Scientist: The binder covers a stretch of strands and adjoining loops on a DUF4402 domain-containing protein from Chryseobacterium.

The target's sequence is MKQFLFAAAGLFAFANVNAQTTGTVKLNVNLNPIQTIVVNGIEDVDLNYTSKADYENGVSSKKDNQLTIYSTGSYEVRVTSNTATISSGTKTMDVSSIQVIPTPGTGGQADATYTPQFLSGNEQTLVKSATGGVNKRITIEYKAAGLDTYIDNYIAGQTPTTYTANLTYSIVSK

The starting minibinder, 78 residues long, is SNALLQELITLEIKYENFQIYLAKVRARIAENERQLRQGGGNAAQVRAADAKDRRYDRETIQVLQRTKQRIAIVERLL

In silico complex, binder last:
């Protein structure tokens, strides 16, 4: 009788004292931010005024896939000119006469907003995305003014007369 | 470190896209050579464009080489 009671109590003890049937592990997924923008290449952007029609209508140059971004989460791509005016000799040109037109590049962020902007000494938002992106390319078209805006910007003896803007592209987490 | 990881991703993107850019420059050089063989009326313009493209080719090779060397350094530091 004691051996049956010990065996029955032992069996109930094993059935009732199985405290290690589950265990827990704390799993942490730690996400760190990545924001990068690359200008894809080294060539200058040239806007050449060589005809009456160029001065009347303006000139454009399209740079396919000029930018690549990688972003964890929502972002903006912005452009700024280092200066609001650019000079050749004693003559000046406002960078605001030059438009920058973003479009999706190859494998680009199709659901982002692409907004043409005139250049400025202050940052201008070209691209807004509510989602992150991997290797998203952006095509940039540069348009300089028509309507004879630059007719008085040529300097005799300087052919061509050159005005140079240095542009900075940036990516900002949003 | 997070800074080294950020740099590595930037360098890898740069390397890939500069290889694509180099291929585009080399396609332009091939087209320049084709136009010069034809002997068209724009030969001076084509020679000037070809000189620029050959400079871009040489400079891009240097960028790719430096980028690859920096990738190797950053990978060792991680």
């Amino acid at each position: 009788m004691k051996q049956f009671l010990f065996a029955a109590a032992g069996l109930f003890a094993f059935a009732n004292v199985n405290a290690q049937t589950t265990g827990t592990v704390k799993l942490n997924v730690n996400l760190n931010p990545i924001q990068t923008i690359v200008v894809n290449g080294i060539e200058d952007v040239d806007l050449n005024y060589t005809s009456k029609a160029d001065y009347e209508n303006g000139v454009s140059s399209k740079k396919d896939n000029q930018l690549t971004i990688y972003s964890t989460g929502s972002y903006e791509v912005r452009v700024t000119s280092n200066t609001a005016t650019i000079s050749s000799g004693t003559k000046t040109m406002d960078v605001s006469s030059i438009q920058v037109i973003p479009t999706p590049g190859t494998g680009g962020q199709a659901d982002a907003t692409y907004t043409p902007q005139f250049l400025s000494g202050n940052e201008q938002t070209l691209v807004k995305s509510a989602t992150g992106g991997v290797n998203k390319r952006i095509t940039i078209e540069y348009k300089a003014a028509g309507l004879d805006t630059y007719i008085d910007n040529y300097i005799a003896g300087q052919t061509p007369t050159t005005y140079t803007a240095n542009l900075t592209y940036s990516i900002v987490s949003k | 470190s997070n800074a080294l990881l950020q740099e590595l991703i930037t360098l890898e993107i740069k390397y890939e896209n500069f290889q694509i850019y180099l291929a585009k420059v080399r396609a332009r050089i091939a087209e320049n050579e084709r136009q010069l063989r034809q002997g068209g009326g724009n030969a001076a313009q084509v020679r000037a464009a070809d000189a620029k493209d050959r400079r871009y080719d040489r400079e891009t090779i240097q960028v790719l080489q430096r980028t690859k060397q920096r990738i190797a350094i950053v990978e060792r530091l991680l």

How do the two meet?

Colleague: The binder's first helix lies along the target from I34 to E43 and also reaches the target's T68, Y70 and R137. Its second helix meets the target loop carrying I42, E43 and D46. Every structure and outcome here comes from a computational prediction of the interface, not from measurement.

Scientist: The first candidate has Q6N and N17E. Binder Q6 touches target I34 and hydrogen-bonds to the Q35 backbone, while binder N17 touches target N40 and hydrogen-bonds to T68 and R137. Do these mutations leave affinity intact?

Colleague: Predicted affinity actually increases, and both are carried forward. N6 keeps I34 but loses its hydrogen bond. E17 keeps the old contacts, rests against T68 and forms a salt bridge with R137. Pairing a negative charge with that arginine probably helps, though the mutations aren't tested separately.

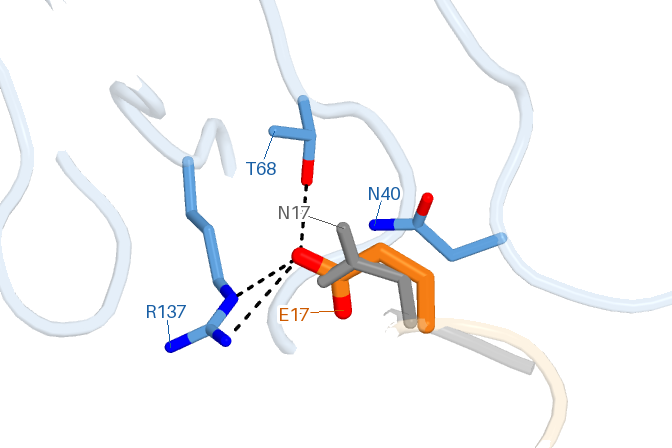
N17E beside target N40, T68 and R137, with the old side chain gray, the new one orange and target residues blue. Dashes in these pictures mark polar contacts in a single prediction; the text counts only contacts that most of the models share.

Scientist: Binder N2 touches target N32, and binder I9 sits against target I34 and Y70. If we make N2Q and I9W, do we lose affinity?

Colleague: Yes, predicted affinity falls, so neither is kept. Q2 adds a hydrogen bond to the target's P33 backbone and W9 keeps the isoleucine's partners, while binder N6 leaves I34. Tryptophan may be too bulky here, but the contacts don't settle the cause.

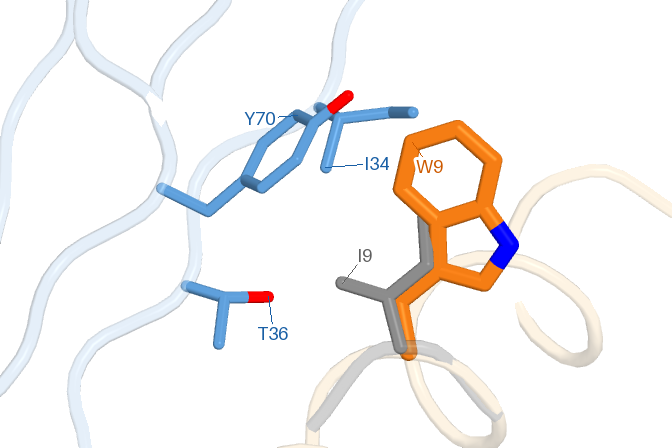
I9W with target I34, T36 and Y70.

Scientist: Binder E17 pairs with target R137, and binder F18 lies across target N40, G41 and I42. What is the net effect of E17M and F18I on the best design so far?

Colleague: A large net loss in predicted binding. M17 touches only N40, I18 touches only G41, and binder Y56 and E59 come away from I42. Losing the salt bridge and losing the broad ring could both contribute.

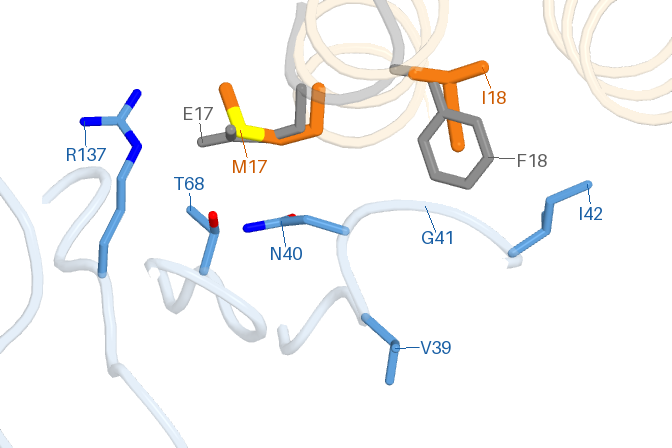
E17M and F18I with target N40, G41, I42, T68 and R137.

Scientist: How would you classify N2E, which replaces the binder asparagine touching target N32: enhancing, neutral or detrimental?

Colleague: Neutral in the prediction, so N2 stays. E2 touches target P33 instead, and binder N6 loses I34. These contacts near the helix tip seem to matter little.

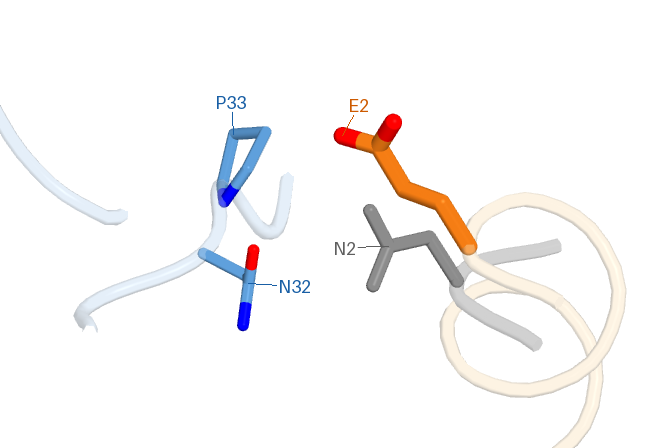
N2E with target N32 and P33.

Scientist: Binder F18 covers target N40 to I42, while binder Y21 covers G41 to E43 and hydrogen-bonds to the E43 backbone. Does affinity survive F18L with Y21R?

Colleague: No, modelled affinity drops. L18 only grazes I42, and R21 shifts to N40. Binder E17 loses N40 and its hydrogen bond to target T68. A new salt bridge from binder R55 to target D44 doesn't make up the difference, which suggests that this loop prefers flat rings lying over its exposed backbone.

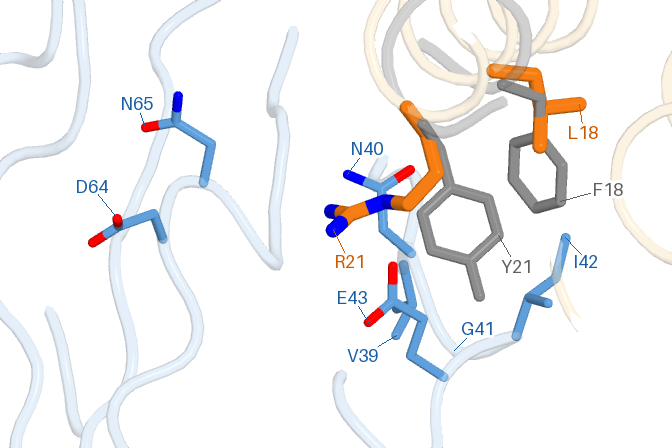
F18L and Y21R with target V39 through E43.

Scientist: Binder E17 contacts target N40, T68 and R137. If we shorten it with E17D, do we lose affinity?

Colleague: Yes, predicted affinity falls sharply. D17 keeps the salt bridge and the hydrogen bond but no longer rests against T68. Binder Y21, K52 and Y56 lose polar links to target E43, D44 and D46, respectively. Perhaps the shorter side chain reaches its partners only by shifting the binder, so charge alone seems insufficient.

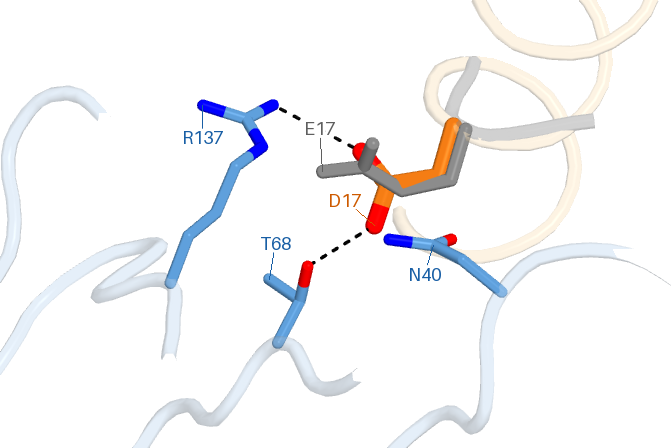
E17D with target N40, T68 and R137.

Scientist: On the second helix, binder Y56 touches target I42 and E43 and hydrogen-bonds to the D44 backbone, whereas binder L77 has no lasting target contact. What is the net effect of Y56L and L77Q?

Colleague: A net gain in predicted binding, and both join the best design so far. L56 still touches I42 and E43 without the hydrogen bond, Q77 has no regular partner, and binder N6 and E59 lose packing contacts. Leucine may fit the loop more easily, but the contacts don't explain the gain or assign it to either mutation.

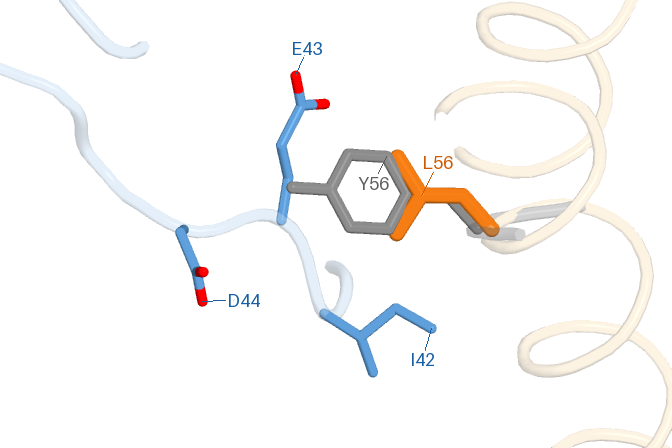
Y56L with target I42, E43 and D44.

Scientist: Binder N2 now hydrogen-bonds to target N32 as well as touching it. Is N2S enhancing, neutral or detrimental?

Colleague: Neutral for computed affinity, and it isn't adopted. S2 lets go of the target, again suggesting that this position contributes little. Binder Y21's bond to the target's E43 backbone and binder K52's salt bridge to target D46 also disappear without evident cost.

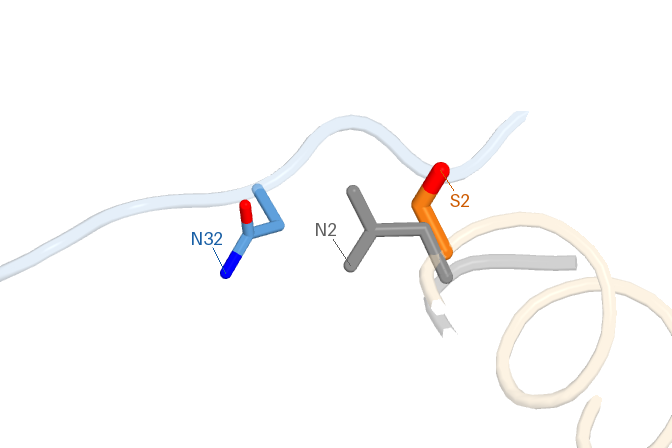
N2S with target N32.

Scientist: Binder R58 makes no consistent contact with the target. Does R58Q leave affinity intact?

Colleague: Yes, predicted affinity is intact, though with no gain R58 stays. Q58 is also outside the interface, which probably explains the tolerance. Elsewhere, binder I13 picks up target Y70, and binder K52 pairs with target E43.

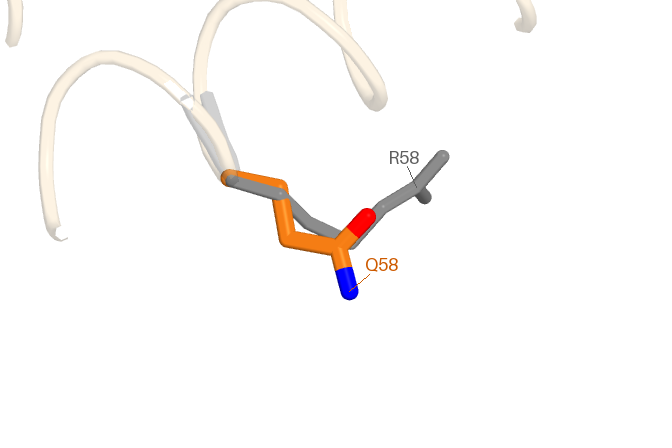
R58Q, with no target residue near enough to draw.

Scientist: Binder I13 nestles against target V38 and T68, and binder R28 forms a salt bridge with target E43. Do I13S and R28Q cost us affinity?

Colleague: Yes, it is predicted to fall. S13 only brushes target V38, T68 and N135, and Q28 loses hold of the target. Serine is probably too small and polar to cover this strand surface, although the missing salt bridge could matter too.

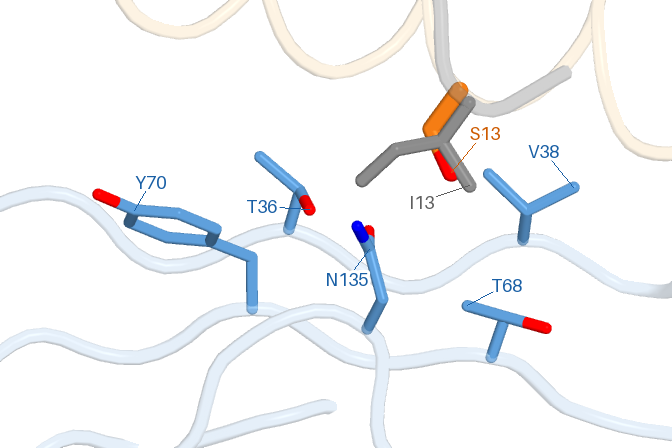
I13S with target V38, T68, Y70 and N135.

Scientist: The next candidate has E17L and E59Q. Binder E17 holds target N40, T68 and R137, while binder E59 hardly reaches target I42. What is the net effect?

Colleague: A large loss in modelled binding. L17 touches target V38 and T68 but can form neither the hydrogen bond nor the salt bridge, and binder I13 loses T68. Q59 remains marginal, so position 17 is the likelier cause.

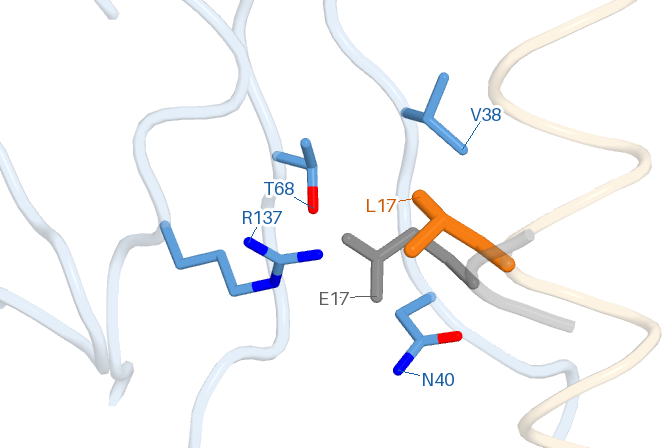
E17L with target V38, N40, T68 and R137.

Scientist: Binder L56 touches target I42 and E43, with binder E59 at the edge of I42. How would you classify L56T with E59K?

Colleague: As neutral for predicted affinity, so neither is kept. T56 retains both partners, and K59 settles against I42. Binder Y21 gains a hydrogen bond to the I42 backbone, while binder D53 comes near the similarly charged E43. These effects may cancel, or the positions may simply be tolerant.

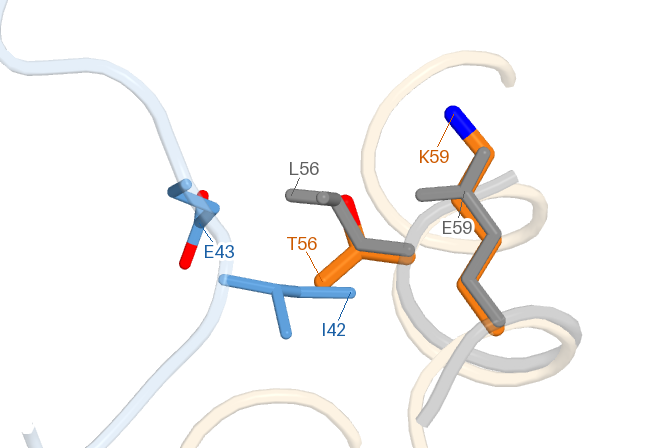
L56T and E59K with target I42 and E43.

Scientist: E17D comes up again, now in the design carrying L56 and Q77, where binder E17 still contacts target N40, T68 and R137. Is affinity preserved?

Colleague: No, predicted affinity drops steeply. D17 again keeps its polar bonds but loses the packing against T68. Binder Y21 also loses its bond to the target's E43 backbone, but that happens harmlessly with N2S, so glutamate's extra reach seems the better explanation.

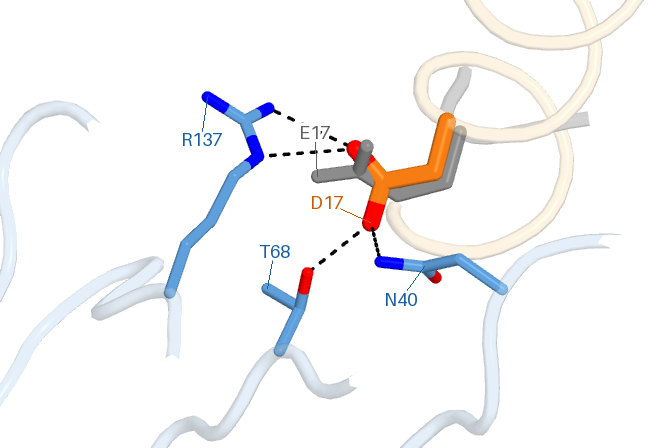
E17D with target N40, T68 and R137.

Scientist: Binder Y21 spans target G41, I42 and E43 and bonds to the E43 backbone. If we make Y21H alone, do we lose affinity?

Colleague: Yes, computed affinity falls. H21 touches only G41, and the hydrogen bond is gone. The smaller ring apparently cannot span the loop as tyrosine does.

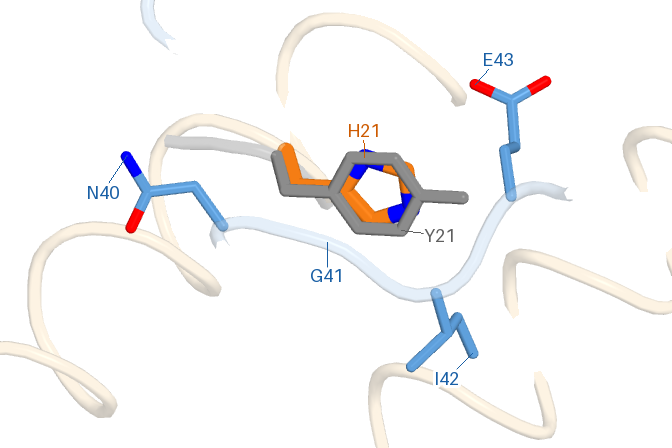
Y21H with target N40, G41, I42 and E43.

Scientist: Binder T10 hydrogen-bonds to target T36. What is the net effect of T10H on the best design so far?

Colleague: A net gain in predicted binding, and H10 is carried forward. It keeps that bond, lies against target T36 and V38, and hydrogen-bonds to the target's I37 backbone. The likely advantage is a larger side chain that can both cover the strand and reach its backbone with a ring nitrogen.

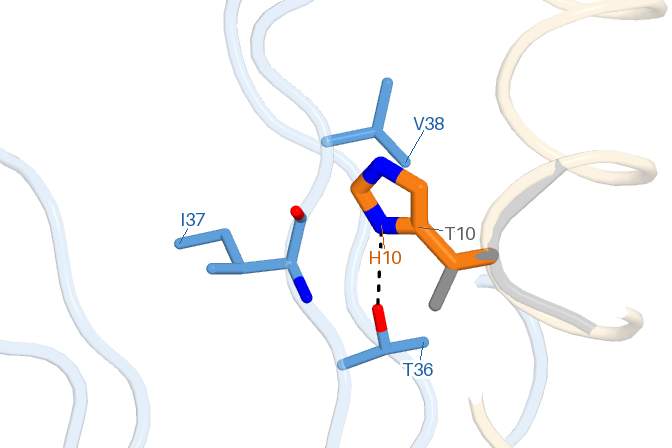
T10H with target T36, I37 and V38.

Scientist: Binder F18 covers target N40, G41 and I42, and binder K24 has no stable target partner. Are F18H and K24N together enhancing, neutral or detrimental?

Colleague: Neutral, by prediction, and neither is adopted. H18 gives up I42 but keeps N40 and G41 and hydrogen-bonds to the G41 backbone. N24 remains unengaged, while binder Y21 loses its backbone bond and binder K52 its salt bridge. Another flat ring seems able to stand in for phenylalanine.

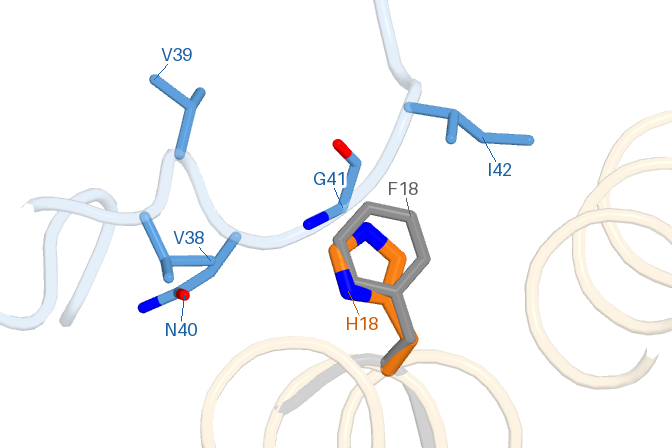
F18H with target V38 through I42.

Scientist: Binder F18 and Y21 together cover target N40 to E43, with Y21 hydrogen-bonding to E43. Do F18L and Y21L leave affinity intact?

Colleague: No, predicted affinity drops a long way. L18 just skims I42, and L21 touches I42 alone. Binder E17 loses N40 and its hydrogen bond to target T68, although binder E16 pairs with target R137 and binder V63 reaches I42. Hydrophobic character alone apparently cannot replace the rings' shape and the tyrosine's hydrogen bonding.

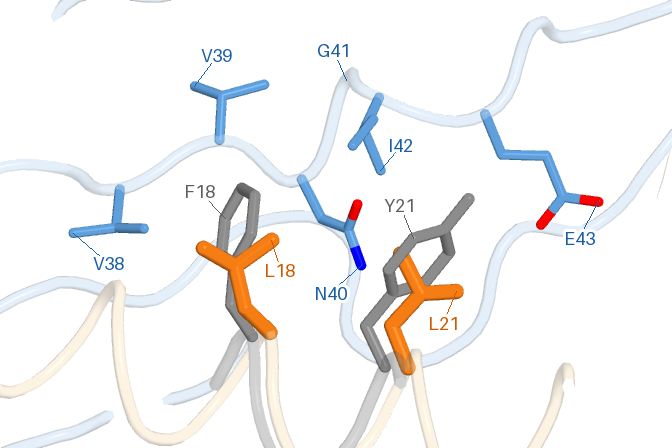
F18L and Y21L with target V38 through E43.

Scientist: Which design comes out best overall?

Colleague: The one carrying Q6N, T10H, N17E, Y56L and L77Q. It is predicted to bind far better than the starting design, and its interface is modelled with confidence.

Its sequence is SNALLNELIHLEIKYEEFQIYLAKVRARIAENERQLRQGGGNAAQVRAADAKDRRLDRETIQVLQRTKQRIAIVERQL

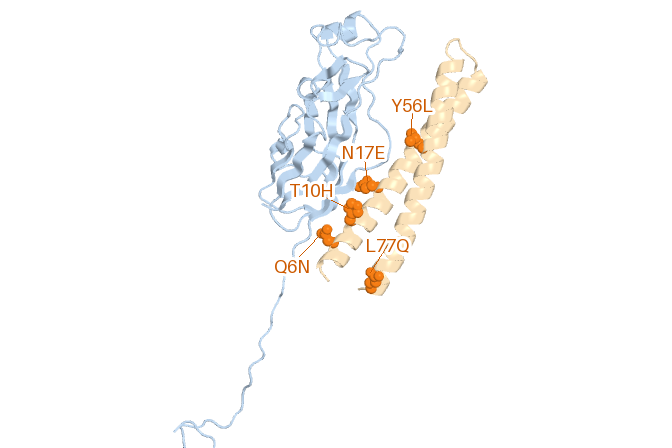
The final complex, with the target pale blue, the binder pale orange and the side chains that differ from the start as orange spheres.

Scientist: So what does this target want from a binder?

Colleague: The predictions favor an interface carried mainly by the first helix. The clearest preference is glutamate at binder position 17, with the charge to pair with target R137 and the length to rest on T68. Avoid aspartate there, and probably hydrophobic residues, which appear only alongside other mutations. Along the strands, the predictions favor histidine at binder position 10 over target T36 to V38. They also favor keeping binder I9 and I13 over a bulky tryptophan and a small serine, respectively, though that evidence comes from paired mutations too.

Over the target loop from N40 to E43, they favor rings: phenylalanine or histidine at binder position 18 and tyrosine at 21. Avoid shrinking that tyrosine or removing both rings. Binder position 56 can meet target I42 and E43 with something smaller, such as leucine or threonine. Binder R28 and K52 offer positive charges to target E43 and D46, although neither is tested alone, while binder positions 2, 24 and 58 appear to leave room for variation.